# Designing a minibinder for the copper chaperone PCu(A)C

The target is the copper chaperone PCu(A)C from Gammaproteobacteria.

Target sequence: MKKMIATILMAVTPLAFSAQLEISRTNVRANIPGSDNTAAYMLVDNVTKEDVRIIGAESDVSDFAELHSHKMDGDRMIMRHEKYIDVDAGESLRFAPNGYHVMLIGLKKRVKHGEQATITLKYDDGSSQAFKFDVIDPRKAAQ

Starting binder sequence: MSEEERELSFKAQATTLTSGFADAGAESPEAGIEMFEKIAKILKKENERLQELFVEMVKKYVEDQ

Modelled complex:
């Protein structure tokens, strides 16, 4: 009788792997006079064995957040709104002014050096991760 | 949504460019000047309206110190 256990296997669903990036060197640039927007930069490490596709962002300090890229190449430049940014398994990808960044659009208030903002990255599997970013004025952080 | 891939607003574009200027200037004044001149020159050829906004934004940024 007792043998029937069918083994409840609980199919232990493998716990779902929300995509999981490690983020460092985070900064949101302090408000630039004359602008209701600012940019955020970071170093992204995909420490998982799966490719991760970032498809969007949002932040508590702005009305919207978008994935943007900027390339300056010789005597030309191209700026784009990116629909997604891929970070392959094991890849390290730096967001920087001449590269990818999160643009925070419609700042709800000025963001000042020493404050914090939360930026949430959204992934194509429906999951998301929130990270705290320090607000940095490069002039003050330059030693 | 974005068909223009969204033509980015001139403010967002100028903000990104000013952020690059700020990084260069934090490394040295000379690097900042070089970055400013490079960007302004490209924009003068490609997008005079954005160039004007970028120049004004950098001026305000520098004066804000």
């Amino acid at each position: 009788m007792k043998k029937m256990i069918a083994t409840i296997l609980m199919a232990v669903t493998p716990l779902a792997f929300s995509a999981q990036l490690e983020i460092s060197r985070t900064n949101v640039r302090a408000n630039i006079p004359g602008s209701d927007n600012t940019a955020a930069y970071m170093l992204v490490d995909n420490v998982t064995k799966e490719d991760v596709r970032i498809i969007g962002a949002e932040s508590d300090v702005s009305d919207f957040a978008e994935l943007h890229s900027h390339k300056m190449d010789g005597d030309r430049m191209i700026m784009r709104h990116e629909k997604y940014i891929d970070v392959d398994a094991g890849e390290s990808l730096r967001f920087a002014p001449n590269g990818y960044h999160v643009m925070l659009i419609g700042l709800k208030k000025r963001v000042k050096h020493g404050e914090q903002a939360t930026i949430t990255l959204k992934y194509d599997d429906g999951s998301s991760q929130a990270f705290k970013f320090d607000v940095i004025d490069p002039r003050k952080a330059a030693q | 949504m974005s068909e223009e891939e969204r033509e980015l607003s001139f403010k967002a574009q100028a903000t990104t460019l000013t952020s690059g200027f700020a990084d260069a200037g934090a490394e040295s004044p000379e690097a900042g000047i070089e970055m400013f001149e490079k960007i302004a020159k490209i924009l003068k050829k490609e997008n005079e309206r954005l160039q004007e906004l970028f120049v004004e934004m950098v001026k305000k940024y520098v004066e804000d110190q």

All structures and binding effects described here are computed, and none has been measured.

## Step 1: T15W

Problem: Binder T15, in helix 1, hydrogen-bonds to target S35 and rests against target T38. What does tryptophan do here?

Solution: T15W comes out far behind the starting design in the prediction and is dropped. No reliable binding pose emerges, probably because the indole ring needs more room than the site offers.

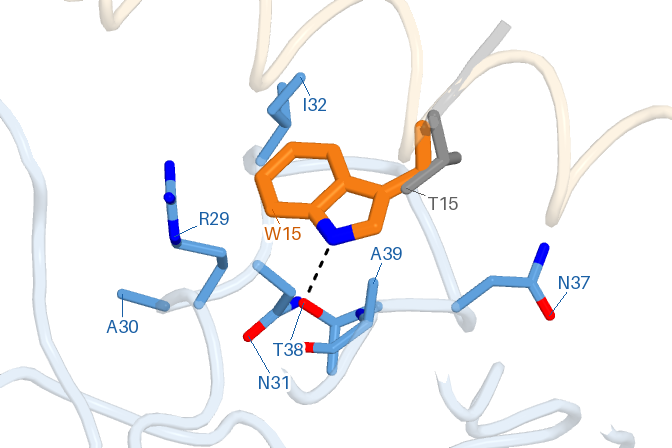
T15W near target I32, N37 and T38, with the old side chain gray, the new one orange and target residues blue. Here and below, any dashes link polar atoms that lie close in one sampled model; some don't hold up in repeat predictions, and the text doesn't count them.

## Step 2: Q13N and Q65Y

Problem: Binder Q13, in helix 1, touches target M79, and the terminal Q65 touches target R139. How do a shorter amide and an aromatic end compare?

Solution: Predicted affinity is essentially unchanged, so the starting design stays. Both new side chains keep the old partners.

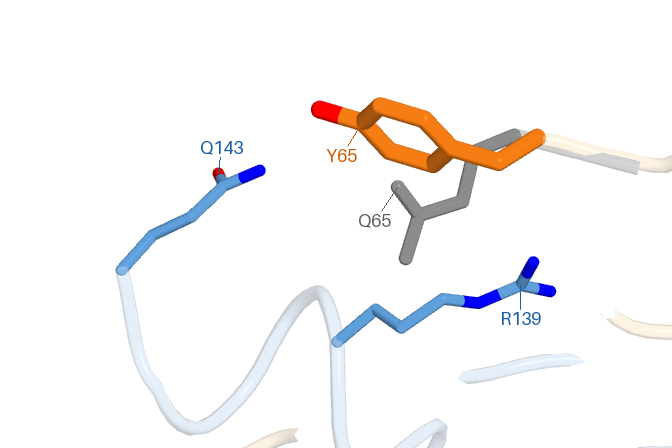
Q65Y beside target R139 and Q143.

## Step 3: S19D

Problem: Binder S19, in helix 1, hydrogen-bonds to target R29 and Y41. What follows from making it acidic?

Solution: S19D is expected to enhance affinity and becomes the running best. D19 keeps the bond to Y41 and lies against target R29, Y41 and P97. A fuller fit and negative charge near the arginine may explain the gain, although D19 forms no salt bridge.

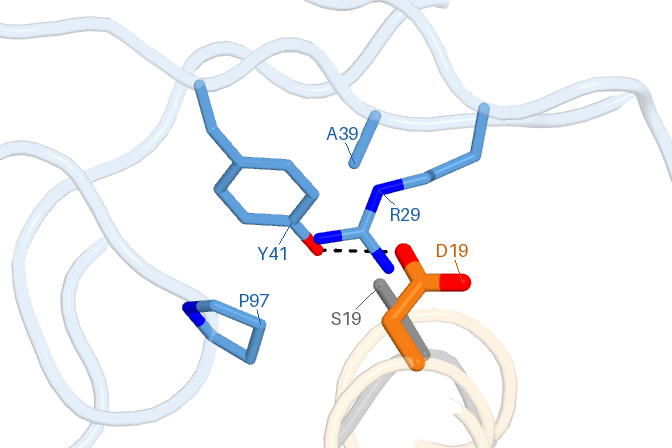
S19D among target R29, Y41 and P97.

## Step 4: K11D and L17M

Problem: In helix 1, binder K11 grazes target N37 and binder L17 leans on target M77. What if one reverses its charge and the other becomes more flexible?

Solution: The pair falls far behind in the prediction and is discarded. Without a trustworthy pose, contacts cannot explain the loss, and either mutation could be responsible.

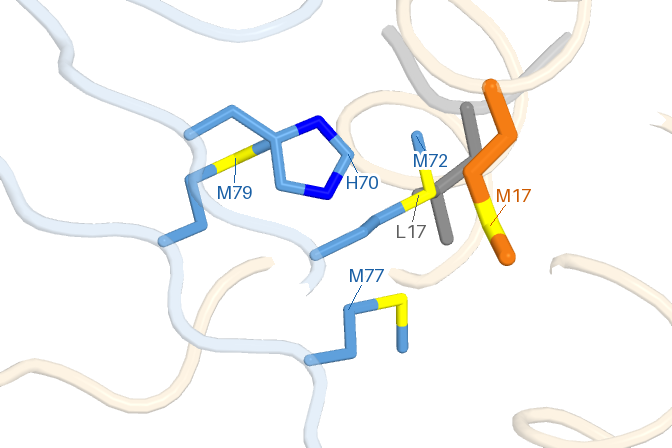
L17M near target H70, M77 and M79.

## Step 5: T16V

Problem: Binder T16, in helix 1, touches target M79, P97 and H101 and hydrogen-bonds to H101. How does the similarly shaped valine fare?

Solution: The prediction is about level, and T16 stays. V16 sits against target P97, H101 and M103, so nonpolar contact seems to make up for the missing hydrogen bond.

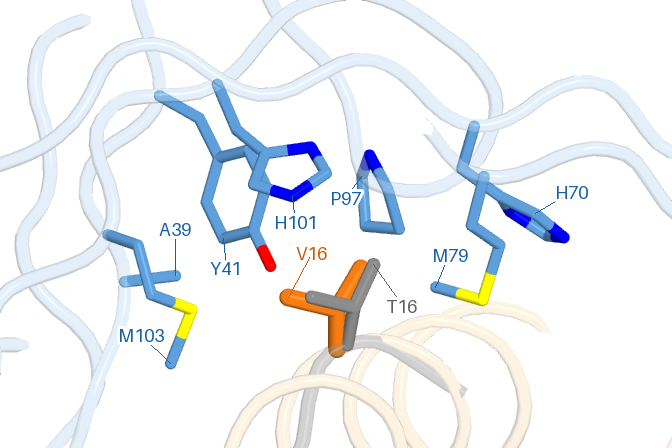
T16V among target P97, H101 and M103.

## Step 6: I39V

Problem: Binder I39, in helix 2, meets target M77. What does removing one carbon do?

Solution: Expected affinity hardly moves, and I39 is retained. Valine still reaches M77, which suggests the extra carbon adds little.

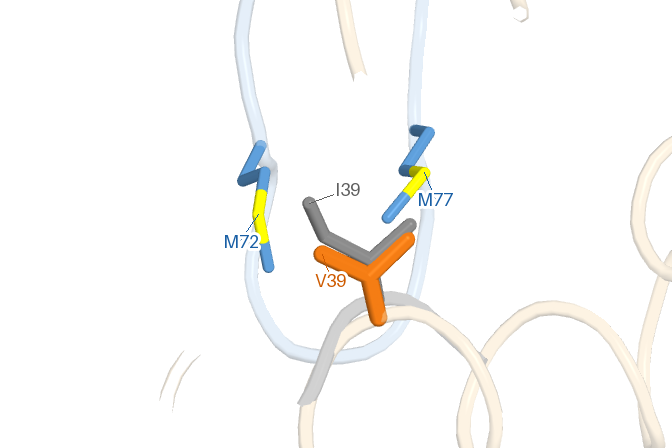
I39V near target M72 and M77.

## Step 7: E46K

Problem: Binder E46, in helix 2, lies against target R76. What happens when its charge is reversed?

Solution: The two designs tie in the prediction, so E46 remains. K46 only brushes target D75, and the negative charge appears to matter little here.

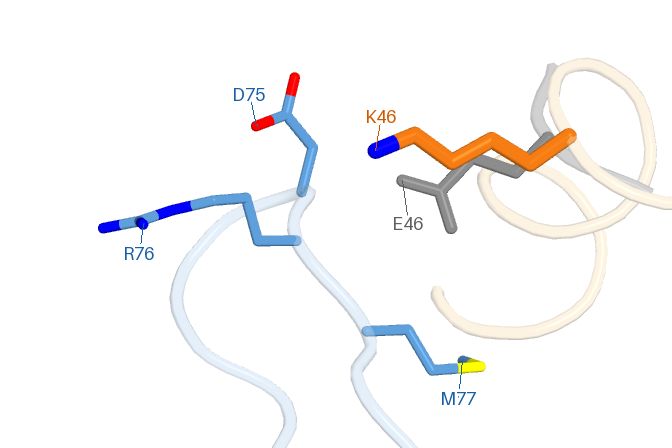
E46K near target D75, R76 and M77.

## Step 8: Q13P and K45L

Problem: Binder Q13 contacts target M79, while binder K45, in helix 2, just reaches target D75. How do proline and leucine compare?

Solution: Together they are expected to reduce affinity sharply and are rejected. No dependable pose is found. Proline lacks a backbone NH and may disrupt helix 1, but its effect cannot be separated from that of K45L.

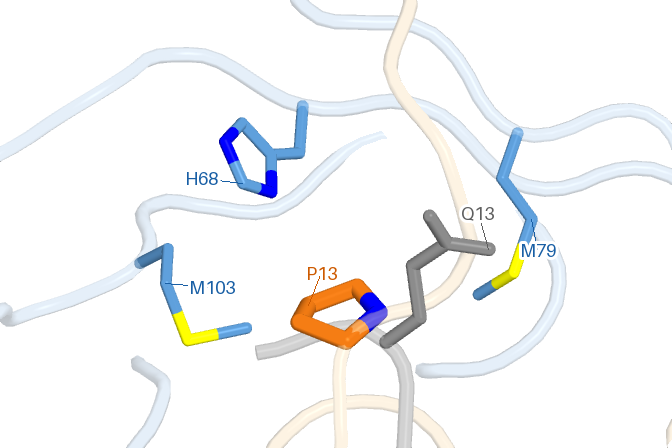
Q13P near target H68, M79 and M103, with the variant laid onto the earlier design's pose.

## Step 9: Y61L

Problem: Binder Y61, in helix 3, touches target I32 and R139, bonding to R139 through both side chain and backbone. What does leucine change?

Solution: Y61L draws level in the prediction and is not adopted. Leucine keeps both partners and the backbone bond, so the tyrosine hydroxyl looks dispensable.

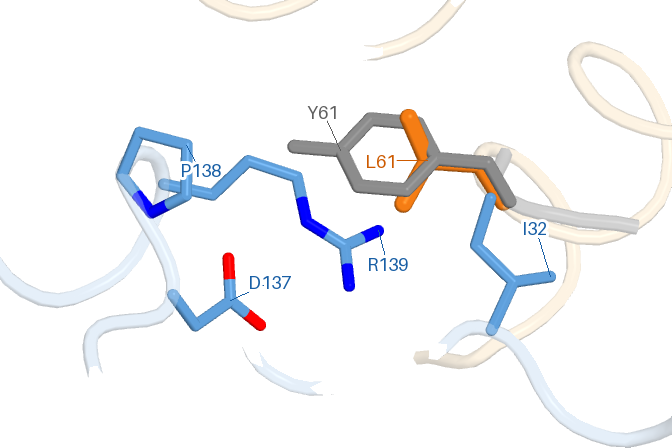
Y61L beside target I32 and R139.

## Step 10: M57Y

Problem: Binder M57, in helix 3, rests on target I32. What does an aromatic ring do in its place?

Solution: M57Y comes out ahead in the prediction and joins S19D in the running best. Y57 spans target I32 and S35, and binder T15 regains a hydrogen bond to S35 lost in step 3. The broad, rigid ring may support this target loop better than methionine does.

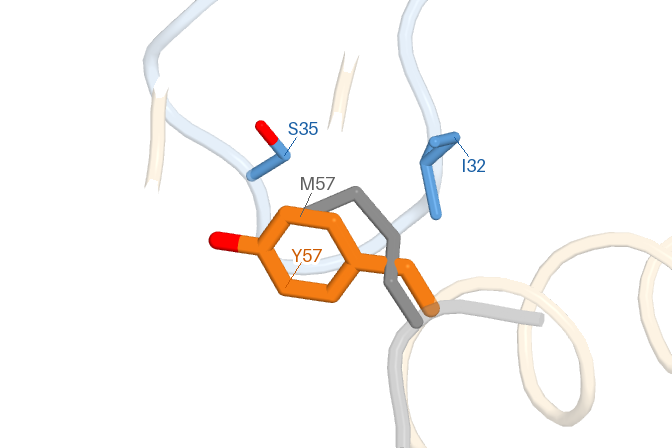
M57Y beside target I32 and S35.

## Step 11: L43F

Problem: Binder L43, in helix 2, skims target M77. How does the larger phenylalanine fare?

Solution: A large drop in predicted affinity rules it out. F43 has no lasting target contact, while binder T15 loses its bond to target S35 and binder T16 its bond to target H101. The ring may crowd the binder's helices and shift helix 1.

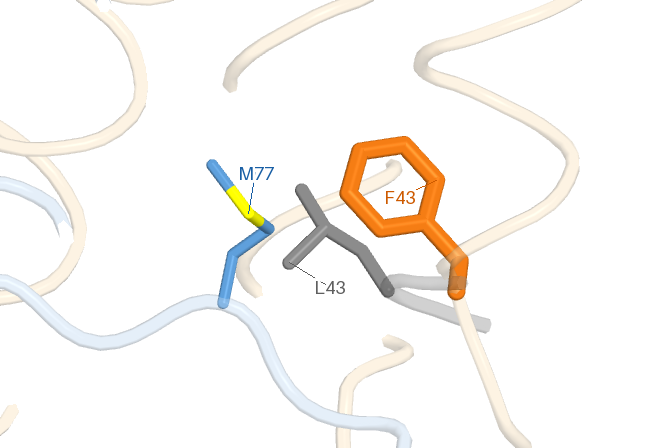
L43F near target M77.

## Step 12: A22M

Problem: Binder A22, in helix 1, makes glancing contact with target P138. What does a long nonpolar side chain do here?

Solution: A22M comes out behind in the prediction, and alanine stays. M22 reaches target I32 and P138, but binder T15 and T16 lose the same bonds as in step 11. The added bulk plausibly nudges the helix out of place.

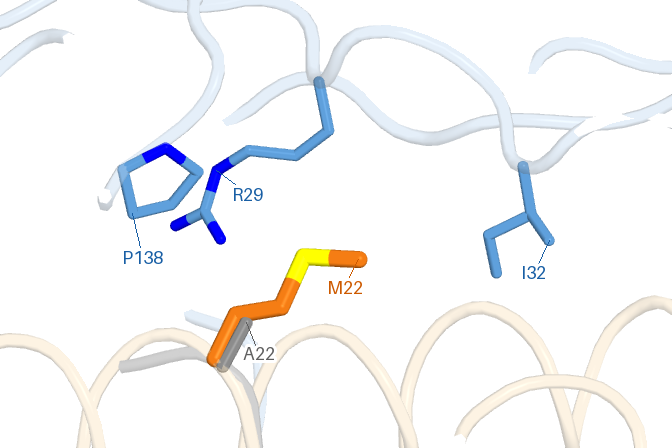
A22M among target R29, I32 and P138.

## Step 13: D23L and E46L

Problem: Binder D23, in helix 1, forms a salt bridge with target R29, and binder E46 touches target R76. What if both become leucine?

Solution: The prediction puts this pair far behind, and it is set aside. No credible pose results. Losing the salt bridge is a reasonable suspect, since position 46 tolerates lysine, but neither leucine is tested alone.

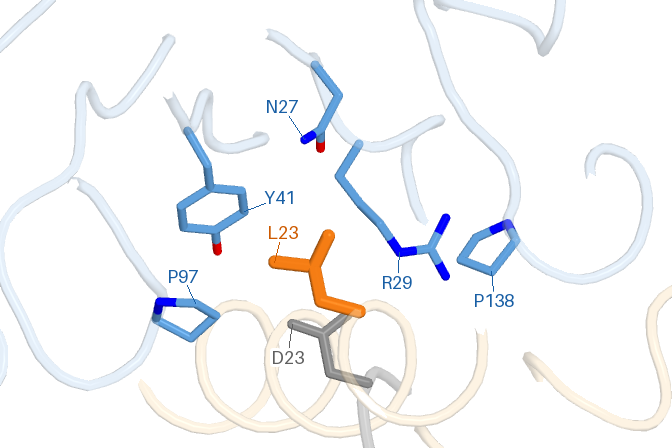
D23L near target R29, Y41 and P138.

## Step 14: E46A and Y61K

Problem: Binder E46 rests on target R76, and binder Y61 bonds to target R139. How do alanine and lysine compare, respectively?

Solution: These mutations are expected to reduce affinity greatly, and neither is kept. A46 has no stable target contact, and K61 only grazes target A30, I32 and R139. Unlike leucine, lysine may be repelled by R139, although E46A could also contribute.

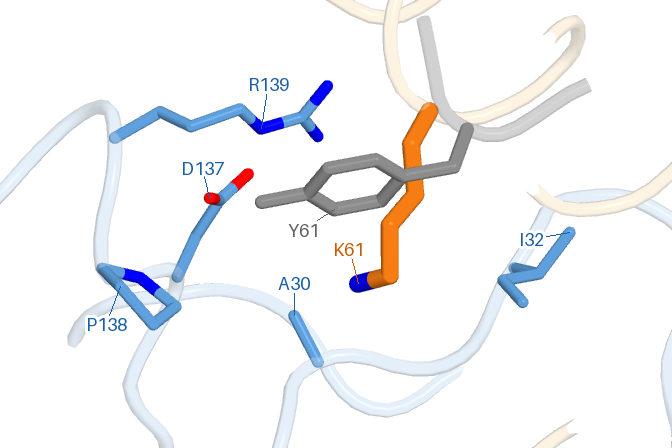
Y61K near target A30, I32 and R139.

## Step 15: T18M and K38F

Problem: Binder T18, in helix 1, touches target I32, and binder K38, in helix 2, brushes target M72. What do methionine and phenylalanine bring?

Solution: The variant lands far behind in the prediction and is dropped. M18 still meets I32, F38 finds no steady partner, and binder T15 and T16 again lose their bonds to target S35 and H101. Either mutation might disturb how the helices sit.

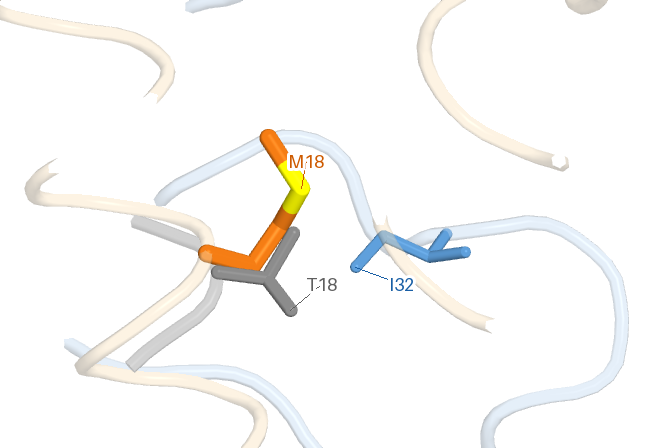
T18M beside target I32.

## Step 16: T15V and E46Q

Problem: Binder T15 bonds to target S35 and touches target T38, while binder E46 lies against target R76. What do two substitutions of nearly unchanged size do?

Solution: The pair is expected to enhance affinity, and both mutations enter the running best. V15 nestles against target N37, T38 and M103. Q46 touches target M77 and hydrogen-bonds to its backbone. Compact nonpolar packing and an amide able to donate a hydrogen bond could each help, so the credit cannot be divided.

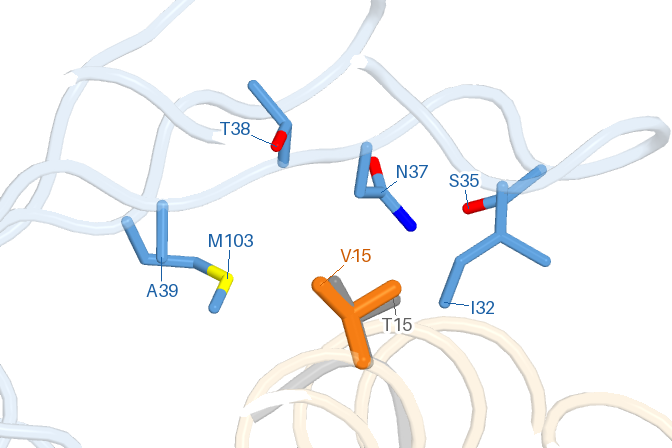
T15V among target N37, T38 and M103.

## Step 17: T16V and K60R

Problem: Binder T16 touches target M79, P97 and H101, with a hydrogen bond to H101. Binder K60, in helix 3, skims target I32, P33 and G34. How do valine and arginine compare?

Solution: Predicted affinity is much the same, so the running best stands. V16 gives up the bond but adds target M103, and R60 lies against target I32 and P33, bonding to the P33 backbone. The contacts do not explain why these additions bring no gain.

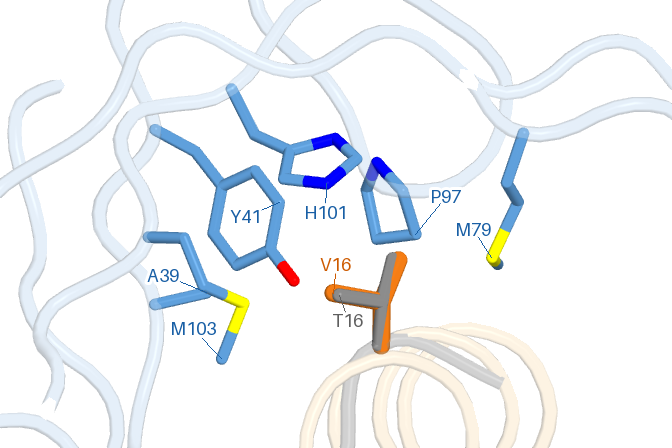
T16V among target M79, P97, H101 and M103.

## What the predictions favor

The overall best is the design from step 16, carrying T15V, S19D, E46Q and M57Y. It comes out far ahead of the start in the prediction, with a confidently modelled interface.

Final binder sequence: MSEEERELSFKAQAVTLTDGFADAGAESPEAGIEMFEKIAKILKKQNERLQELFVEYVKKYVEDQ

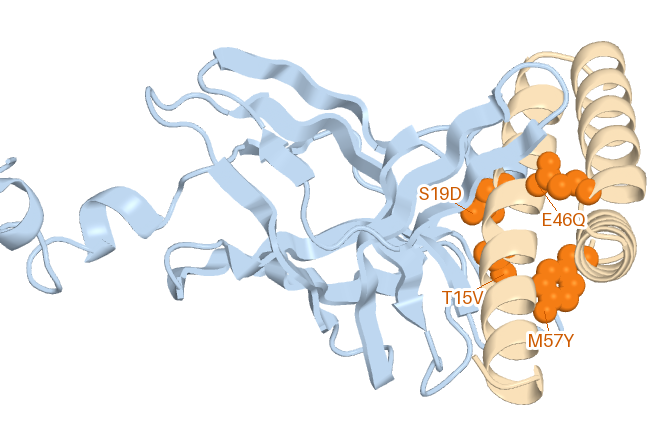
The final complex, with the target pale blue, the binder pale orange and side chains that differ from the start as orange spheres.

On helix 1, the predictions favor compact side chains facing the target: valine at 15 against target T38 and M103, threonine or valine at 16 against target H101, and alanine at 22. Binder D19 and D23 supply acidic groups around target R29, with D19 bonding to target Y41.

The target's methionine-rich patch of M72, M77 and M79 is covered largely by aliphatic binder residues: L17, I39, I42 and L43, with valine also tolerated at 39. Binder Q46, favored together with V15, adds a bond to the target backbone there. On helix 3, the predictions prefer tyrosine at 57 against target I32 and S35, and accept tyrosine or leucine at 61 beside target R139.

They disfavor extra bulk at binder positions 15, 22 and 43. Proline at 13, leucine at 23 and lysine at 61 also call for caution, though each appears only alongside another mutation. Across these steps, the predictions favor side chains that fit the space without displacing helix 1.